Substitutions in a minibinder against a MerR family regulator

The target is a MerR family DNA-binding transcriptional regulator from Actinomycetes, or possibly one domain of it.

Target sequence: MTAEISHDRLNDEDYPAYTMGRAAEMLDTTPTFLRALGEAKLITPLRSEGGHRRYSRYQLRIAARARELVDQGTPVDAACRIIILEDQLDEAQRINEELRTAPSGPHRKTDV

Starting binder sequence: MIYANMNLKEKKIALFDLGDAAEYGSFDEVDEFYRQNGDDAEIREIYAEERAKYDEVMAERAAA

Backbone model:
Amino acid sequence: MTAEISHDRLNDEDYPAYTMGRAAEMLDTTPTFLRALGEAKLITPLRSEGGHRRYSRYQLRIAARARELVDQGTPVDAACRIIILEDQLDEAQRINEELRTAPSGPHRKTDV
Amino acid sequence: MIYANMNLKEKKIALFDLGDAAEYGSFDEVDEFYRQNGDDAEIREIYAEERAKYDEVMAERAAA
């Protein structure tokens, strides 16, 4: 992948453009919080050759969602689980929509 | 450092990034940054947190 070299690739939300310090600044949070999300397996950033964590814009949006829950009093572990489940639900709903529009998918009908 | 006249926000970002990289090896760069910039109470607090995390990581690796 060579997408890392242009500003058009910064529109690629999976591109790991942001260091830990920059990510913390952008989210008005701390590395302690970002590390906790990694420990909870919500966000697994890439590591550069020098060992720096690199976050994508998508991961920063996930971190922001977790921050909102934590700010409301949700423990970090619970916030991470809620977001994981929400994302799984969203994905399941998206798959169901695709199957509904597919010409010949594994469409299931209820006959009972 | 690239930012010769860094404001406090920029110093915090730099210290965060140095602490992150230190997990791969040495805390020396964090110590050097702190010697040059440790007059600020927030920088001292961040340094203490990064050192504690570094020590935790190194202890965990030594036990593994």
């Amino acid at each position: 992948m060579t997408a890392e070299i242009s500003h058009d690739r910064l529109n690629d939300e999976d591109y790991p453009a942001y260091t830990m310090g920059r990510a913390a600044e952008m989210l008005d949070t701390t590395p302690t919080f970002l590390r906790a999300l990694g420990e909870a397996k919500l966000i697994t950033p890439l590591r550069s050759e020098g060992g720096h964590r690199r976050y994508s814009r998508y991961q920063l949006r996930i971190a922001a969602r977790a921050r909102e829950l934590v700010d409301q009093g949700t423990p970090v572990d619970a916030a991470c689980r809620i977001i994981i489940l929400e994302d799984q639900l969203d994905e399941a709903q998206r798959i169901n929509e695709e199957l509904r529009t597919a010409p010949s998918g594994p469409h299931r009908k209820t006959d009972v | 450092m690239i930012y010769a006249n860094m404001n406090l926000k920029e110093k915090k970002i730099a210290l965060f990034d140095l602490g992150d990289a230190a997990e791969y090896g040495s805390f020396d760069e964090v110590d050097e940054f702190y010697r040059q910039n440790g007059d600020d109470a927030e920088i001292r607090e961040i340094y203490a947190e990064e050192r504690a995390k570094y020590d935790e990581v190194m202890a965990e690796r030594a036990a593994a």

All structures and outcomes here are computed predictions, and none has been tested by experiment.

1. In the starting design, our first baseline, binder Tyr24 on helix 1 rests against the target's Arg47 and Gly51. Does Y24Q make this a weaker binder? Result: No, predicted binding is about the same, and the baseline stays. Gln24 touches the same residues, and binder Asp17 gains packing against target Thr19. The aromatic ring appears to be dispensable for covering this patch.

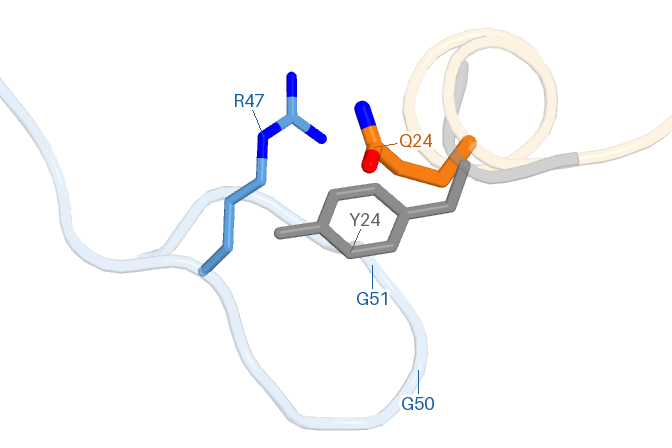
Y24Q beside target Arg47, Gly50 and Gly51, with the old side chain in gray, the new one in orange and target residues in blue. Here and below, any dashes link polar atoms that lie close in one sampled model; the discussion ignores those that don't recur across predictions.

2. Binder Asp17, on helix 1, hydrogen bonds to target Thr19 and the backbone of target Gly21, while its own backbone bonds to target His52. Where does the D17T mutant stand relative to the baseline? Result: Far behind in predicted binding, so Asp17 stays. The mutant cannot be placed reliably on the target. Threonine can form hydrogen bonds too, but its branched, neutral side chain probably cannot reproduce those of the carboxylate.

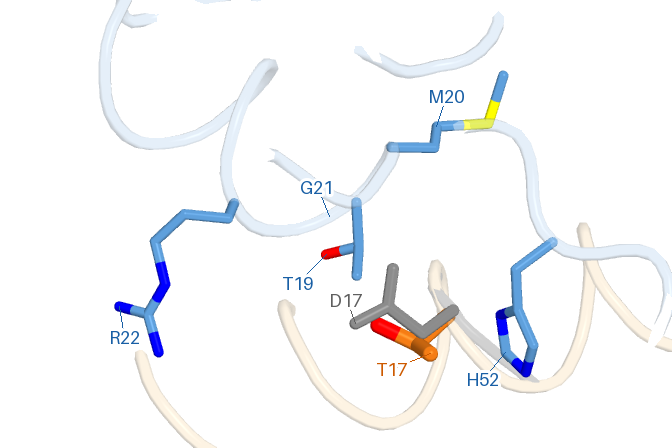
D17T overlaid on the baseline pose, with target Thr19, Met20, Gly21, Arg22 and His52.

3. On helix 3, binder Lys53 lies against target Arg35 and forms a salt bridge with target Glu39. Is K53N likely to strengthen binding? Result: Yes, the predicted gain is large, and this mutant becomes the baseline. Asn53 keeps the contact with Arg35 and gives up the salt bridge, so the contacts alone do not explain the gain. One possibility is that removing a positive charge beside Arg35 is worth more than the pairing with Glu39.

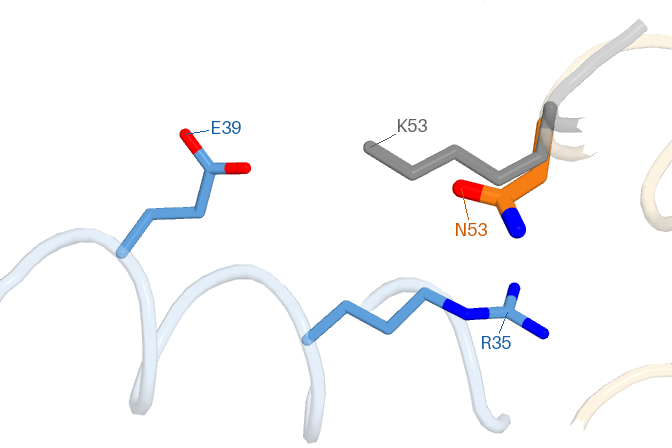
K53N with target Arg35 and Glu39.

4. Binder Glu50, also on helix 3, makes a salt bridge with target Arg35. Does the E50V mutant still hold onto the target as well as before? Result: No, it is predicted to hold on far less well, and Glu50 is kept. No dependable bound arrangement emerges. Valine is short and uncharged, so the likely cost is the lost pairing with Arg35, though its lower preference for helices may contribute.

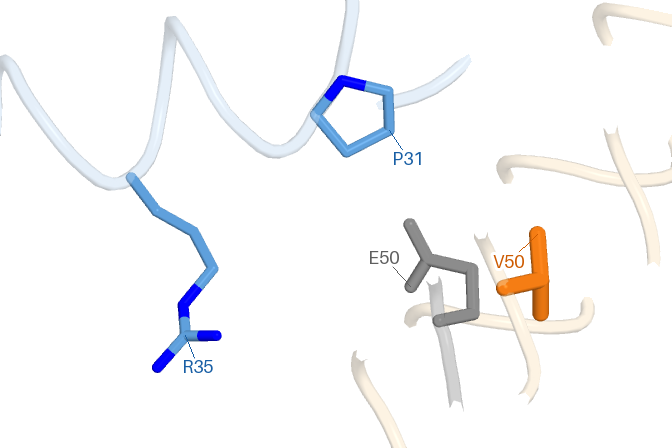
E50V with target Pro31 and Arg35.

5. In the current baseline, binder Asp17 hydrogen bonds to the target at Thr19 and the backbone of Gly21. What does D17S do to affinity? Result: It sharply reduces predicted affinity, and the baseline is unchanged. The binder's position on the target becomes uncertain. Serine is unbranched, so branching alone cannot account for both this result and the one with threonine. The site more likely needs the charge or reach of aspartate, which neither hydroxyl supplies.

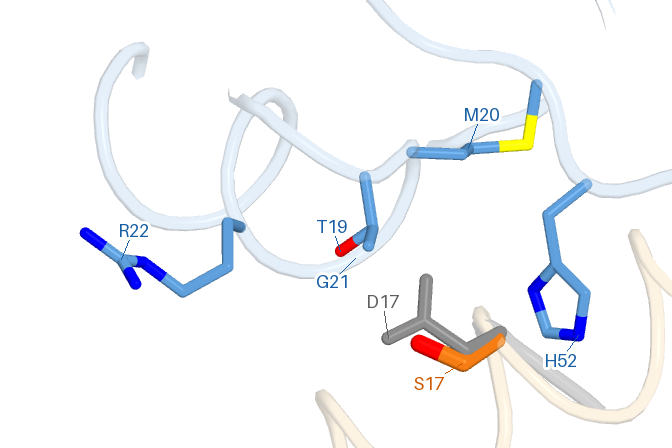
D17S overlaid on the baseline pose, with target Thr19, Met20, Gly21, Arg22 and His52.

6. Binder Glu49, on helix 3, only grazes the target's Thr30 and Thr32. Does E49W make this a weaker binder? Result: Yes, it is predicted to be much weaker, so Glu49 remains. Trp49 just brushes Thr32, gaining no real packing for its bulk. So small a change in contacts does not explain so large a loss.

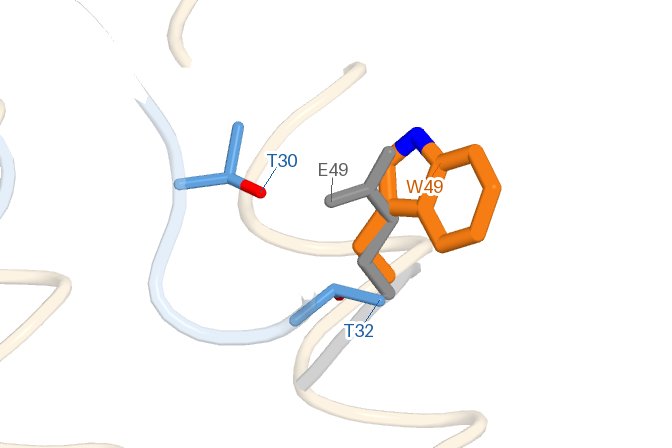
E49W with target Thr30 and Thr32.

7. From helix 1, binder Glu23 forms salt bridges with the target's Arg35, Arg47 and Arg53. Where does E23F place the design against the baseline? Result: Far behind it in the predictions, and the substitution is dropped. No trustworthy complex is found. A cluster of arginines is a natural partner for a carboxylate, and a neutral ring presumably leaves that positive charge uncompensated.

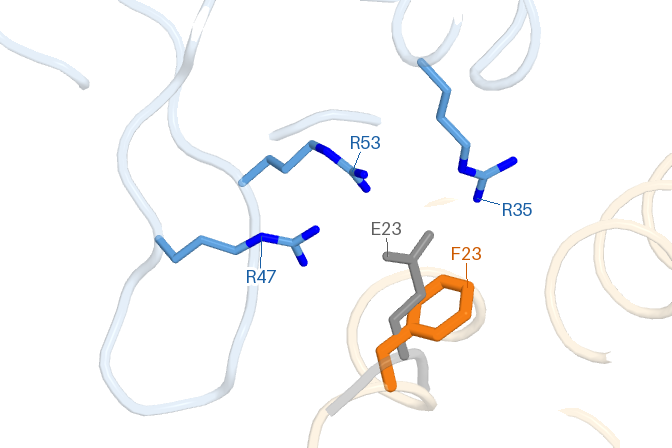
E23F overlaid on the baseline pose, with target Arg35, Arg47 and Arg53.

8. Binder Phe16, on helix 1, lies across the target's Gly21, Ala24 and Pro31. Is F16R likely to strengthen binding? Result: No, it is predicted to weaken it, and the baseline stands. Arg16 retains only the contact with Pro31. Glycine, alanine and proline offer a largely nonpolar surface, which probably suits a flat ring better than a flexible, charged chain.

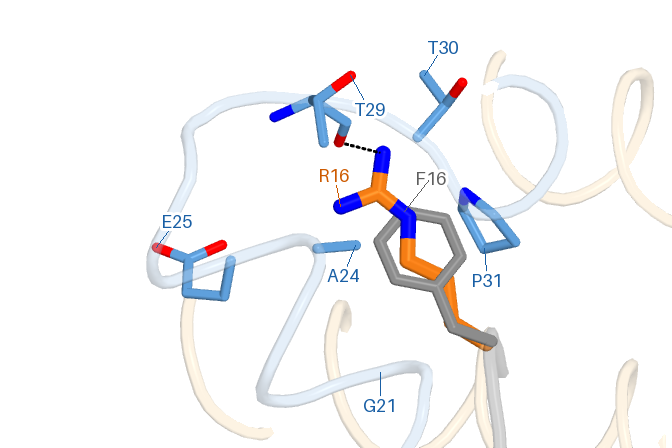
F16R with target Gly21, Ala24, Glu25, Thr29, Thr30 and Pro31.

9. Take the same binder Phe16, against target Gly21, Ala24 and Pro31. Does the F16W mutant hold onto the target as well as before? Result: Yes, and it is predicted to hold on better, so F16W joins K53N in the baseline. Trp16 keeps those contacts and extends to target Glu25 and Thr30, while the backbone of binder Asp17 regains its hydrogen bond to target His52. The larger ring system probably helps by covering more of the same surface.

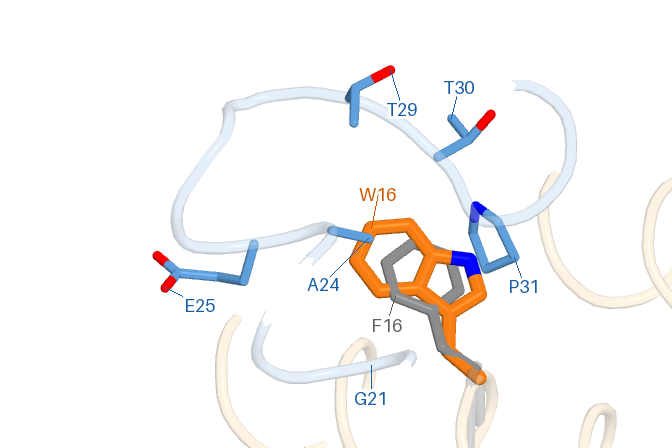
F16W with target Gly21, Ala24, Glu25, Thr29, Thr30 and Pro31.

10. Binder Asp20, on helix 1, sits against the target's Met20, His52 and Arg53, forms salt bridges with its Arg47 and Arg53, and hydrogen bonds to the Arg53 backbone. What does D20T do to affinity? Result: Predicted affinity falls steeply, and Asp20 is retained. The mutant has no well-defined place on the target. Threonine cannot form salt bridges, and losing them probably undoes this polar network.

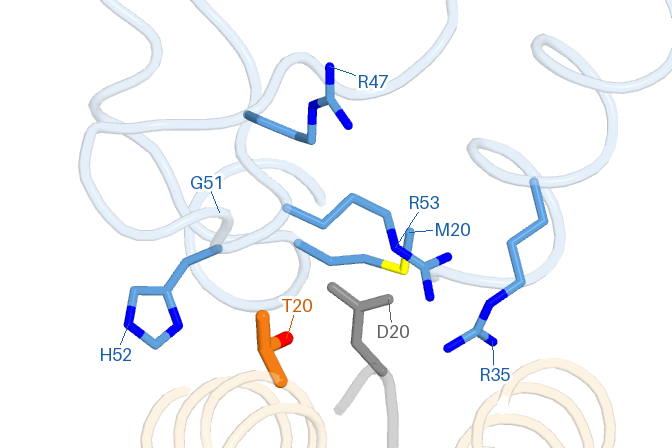
D20T with target Met20, Arg35, Arg47, Gly51, His52 and Arg53.

11. Binder Asp20 is still paired with target Arg47 and Arg53, and asparagine has nearly the same shape with no charge. Does D20N make this a weaker binder? Result: Yes, far weaker by prediction, and the baseline does not move. Again there is no reliable docked structure. With size almost constant, the comparison points to the carboxylate itself, both its charge and its ability to accept hydrogen bonds.

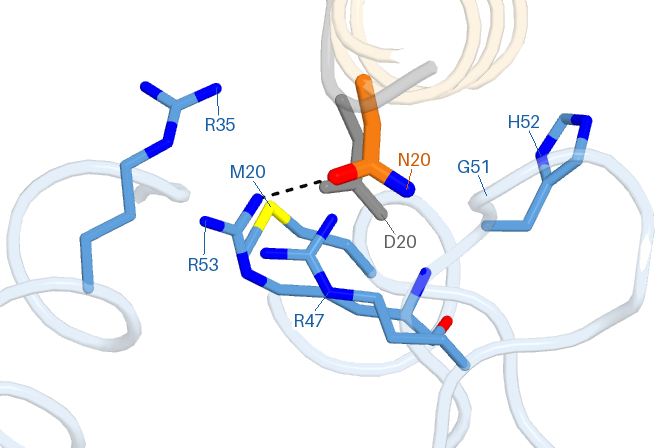
D20N with target Met20, Arg35, Arg47, Gly51, His52 and Arg53.

12. Binder Tyr24 touches target Arg47 and Gly51 in a baseline that now carries Asn53 and Trp16. Where does the Y24Q mutant stand relative to this baseline? Result: Ahead in predicted binding, and it becomes the new baseline. Gln24 keeps the same neighbors, the backbone of binder Asp20 gains a hydrogen bond to target Arg47, and binder Trp16 loses contact with target Glu25. The slimmer side chain may let the helix settle against Arg47. Since Y24Q is neutral in the starting design, its benefit seems to depend on one or both of the other substitutions.

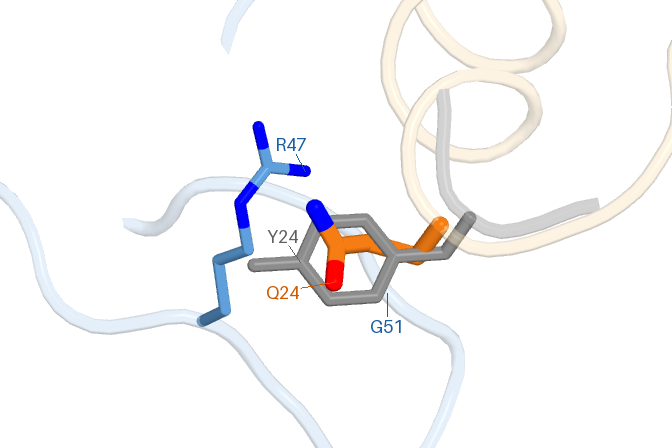
Y24Q with target Arg47 and Gly51.

13. Binder Asp20 now bonds to target Arg47 through its backbone, in addition to its salt bridges with target Arg47 and Arg53. Is D20N likely to strengthen binding in this setting? Result: No, it is expected to weaken it greatly, and Asp20 stays. The bound position is once more unresolved. Asparagine could offer the same backbone bond, but that apparently cannot make up for the missing charge.

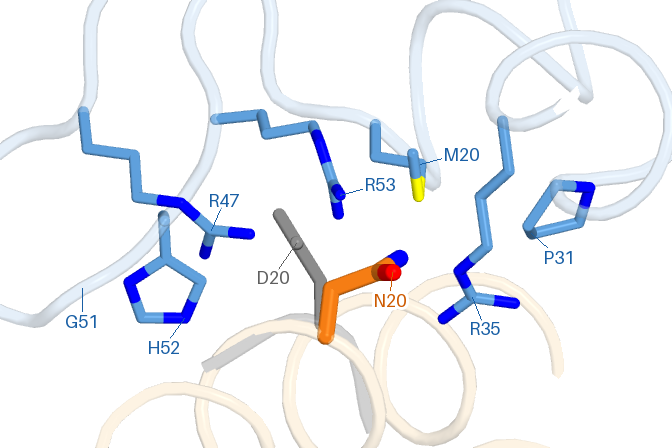
D20N overlaid on the baseline pose, with target Met20, Pro31, Arg35, Arg47, Gly51, His52 and Arg53.

14. Binder Gly19, on helix 1, makes only glancing contact with target Arg35. Does the G19E mutant still hold on as well as before? Result: No, its predicted hold is far poorer, so Gly19 is kept. Glu19 forms a salt bridge with Arg35, but binder Glu23 loses its own bridge to that residue. The new carboxylate may draw the arginine away from a more useful partner, in which case an added charge pair comes at a net cost.

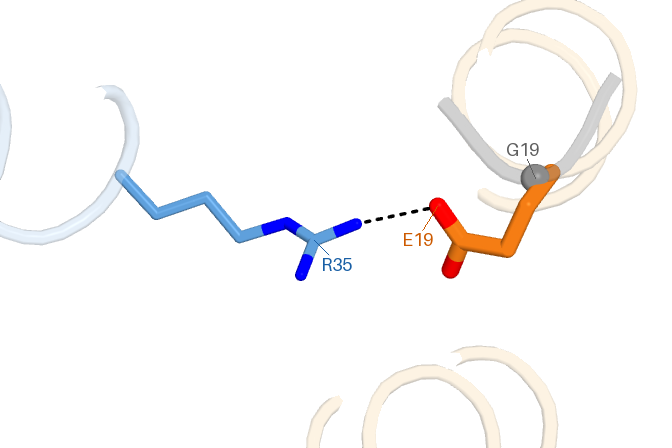
G19E with target Arg35.

15. Besides its salt bridges and hydrogen bonds, binder Asp20 packs against target Met20 and Arg53. What does D20L, with a similarly branched but nonpolar side chain, do to affinity? Result: It greatly lowers the computed affinity and is not carried forward. The binder is modelled in a different pose, with Leu20 against the target's Ser6, Leu10, Ala17 and Arg54. Leucine probably fits poorly among the original arginines, and its new contacts should not be read as an improvement.

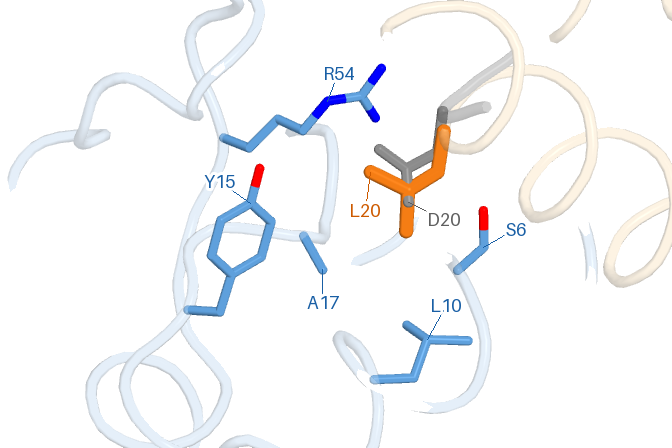
D20L, with the baseline binder overlaid on the mutant's pose, beside target Ser6, Leu10, Tyr15, Ala17 and Arg54.

16. Binder Ala21, on helix 1, leans on target His52. Does A21R make this a weaker binder? Result: No, predicted binding is essentially unchanged, and the baseline keeps Ala21. Arg21 also touches His52 and picks up no other partner. The position seems to have room for a long side chain, perhaps because the extra atoms point toward solvent.

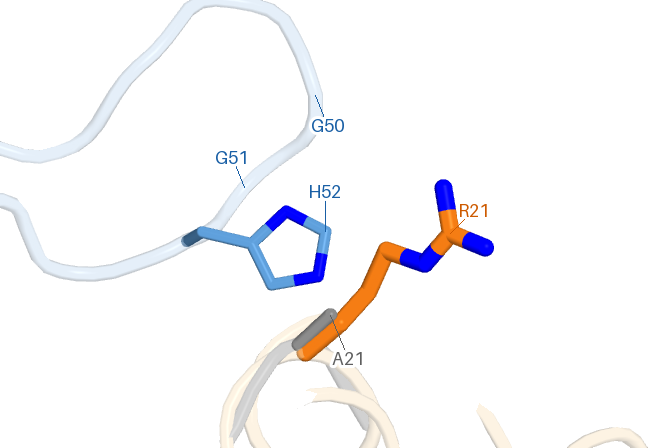
A21R with target Gly50, Gly51 and His52.

17. Binder Trp16 covers the target's Gly21, Ala24, Thr30 and Pro31. Where does the W16Q mutant stand against the baseline? Result: Behind it in predicted binding, so Trp16 stays. Gln16 reaches only Pro31, just as arginine does at this position. Taken together, the mutants here suggest that broad aromatic coverage matters and that flexible polar chains leave much of the patch bare.

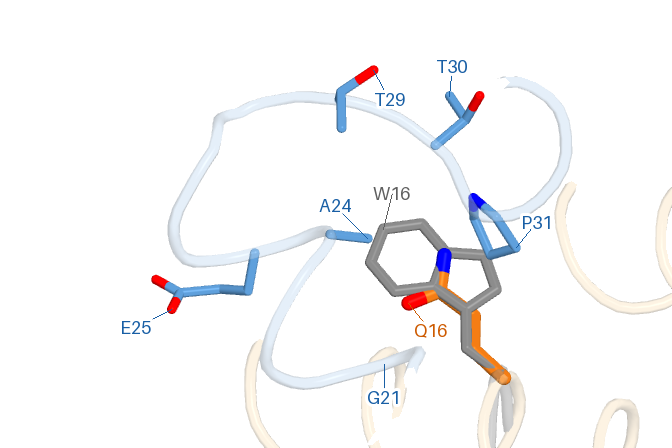
W16Q with target Gly21, Ala24, Glu25, Thr29, Thr30 and Pro31.

18. Return to binder Asp20, which packs against target Met20 and bonds with target Arg47 and Arg53. Is D20P likely to strengthen binding? Result: No, a large loss is predicted, and the baseline holds. No convincing binding mode is found. Proline removes the carboxylate, as every other replacement here does, and it may also distort helix 1 because it lacks a backbone amide hydrogen.

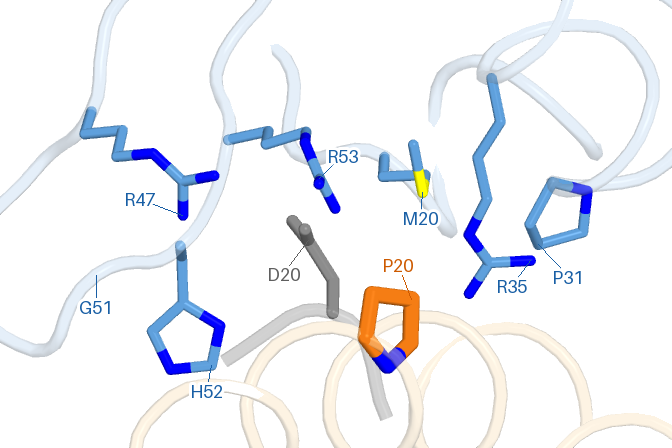
D20P with target Met20, Pro31, Arg35, Arg47, Gly51, His52 and Arg53.

19. Binder Ile13, on helix 1, nestles against the target's Gly21, Arg22 and Glu25. Does the I13K mutant still hold onto the target as well as before? Result: No, it is predicted to hold on much less well, and Ile13 remains. The complex cannot be modelled with any assurance. Although lysine might in principle pair with Glu25, it probably sacrifices compact nonpolar packing and brings a positive charge close to Arg22.

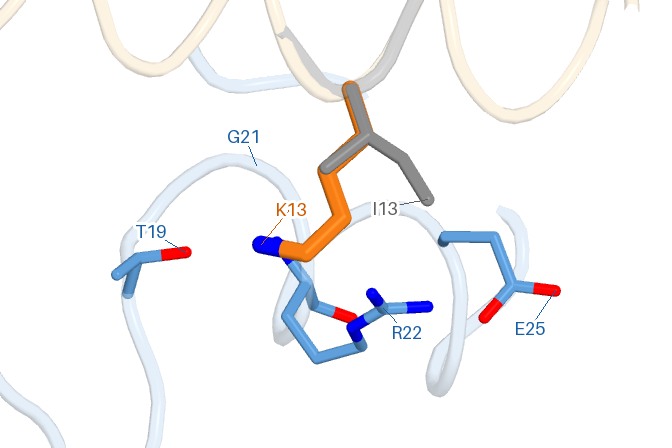
I13K overlaid on the baseline pose, with target Thr19, Gly21, Arg22 and Glu25.

The best design overall is mutant 12, which combines K53N, F16W and Y24Q. It is predicted to bind far better than the starting design, and its interface is modelled with confidence.

Final binder sequence: MIYANMNLKEKKIALWDLGDAAEQGSFDEVDEFYRQNGDDAEIREIYAEERANYDEVMAERAAA

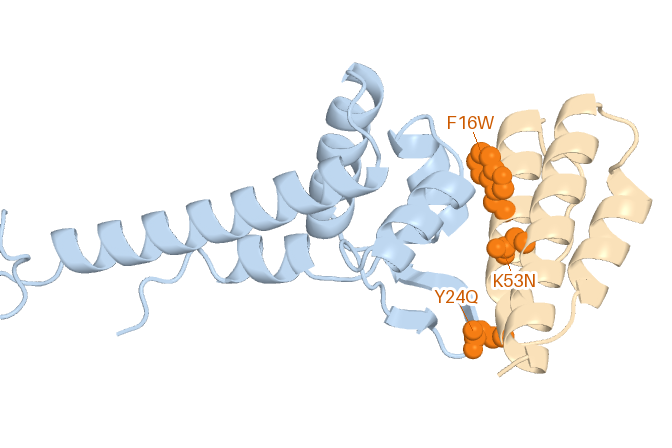
The whole final complex, with the target in pale blue, the binder in pale orange and the side chains from F16W, Y24Q and K53N as orange spheres.

What, then, does this target want from a binder? The predictions favor an acidic face on helix 1, with Asp20 and Glu23 meeting the target's Arg47 and Arg53. Binder Glu23 also shares target Arg35 with Glu50 from helix 3, and binder Asp17 hydrogen bonds to the target at Thr19 and the Gly21 backbone. Every neutral replacement tried for these acids fares far worse, even asparagine at position 20.

Beside the acids, the predictions favor nonpolar packing. Binder position 16 does best with a broad aromatic over the target's Gly21, Ala24 and Pro31, with tryptophan ahead of phenylalanine, and position 13 strongly prefers isoleucine to lysine. Asparagine is much preferred to lysine at binder position 53, and glutamine is preferred to tyrosine at 24 once Trp16 and Asn53 are present. Binder position 21 accepts alanine or arginine. Binder Lys9 pairs with target Glu25, but its importance is untested.

The predictions argue against removing the key carboxylates, putting flexible polar chains on the nonpolar patch, placing tryptophan at binder position 49, or adding a glutamate at binder position 19, where it appears to compete for an arginine that already has partners.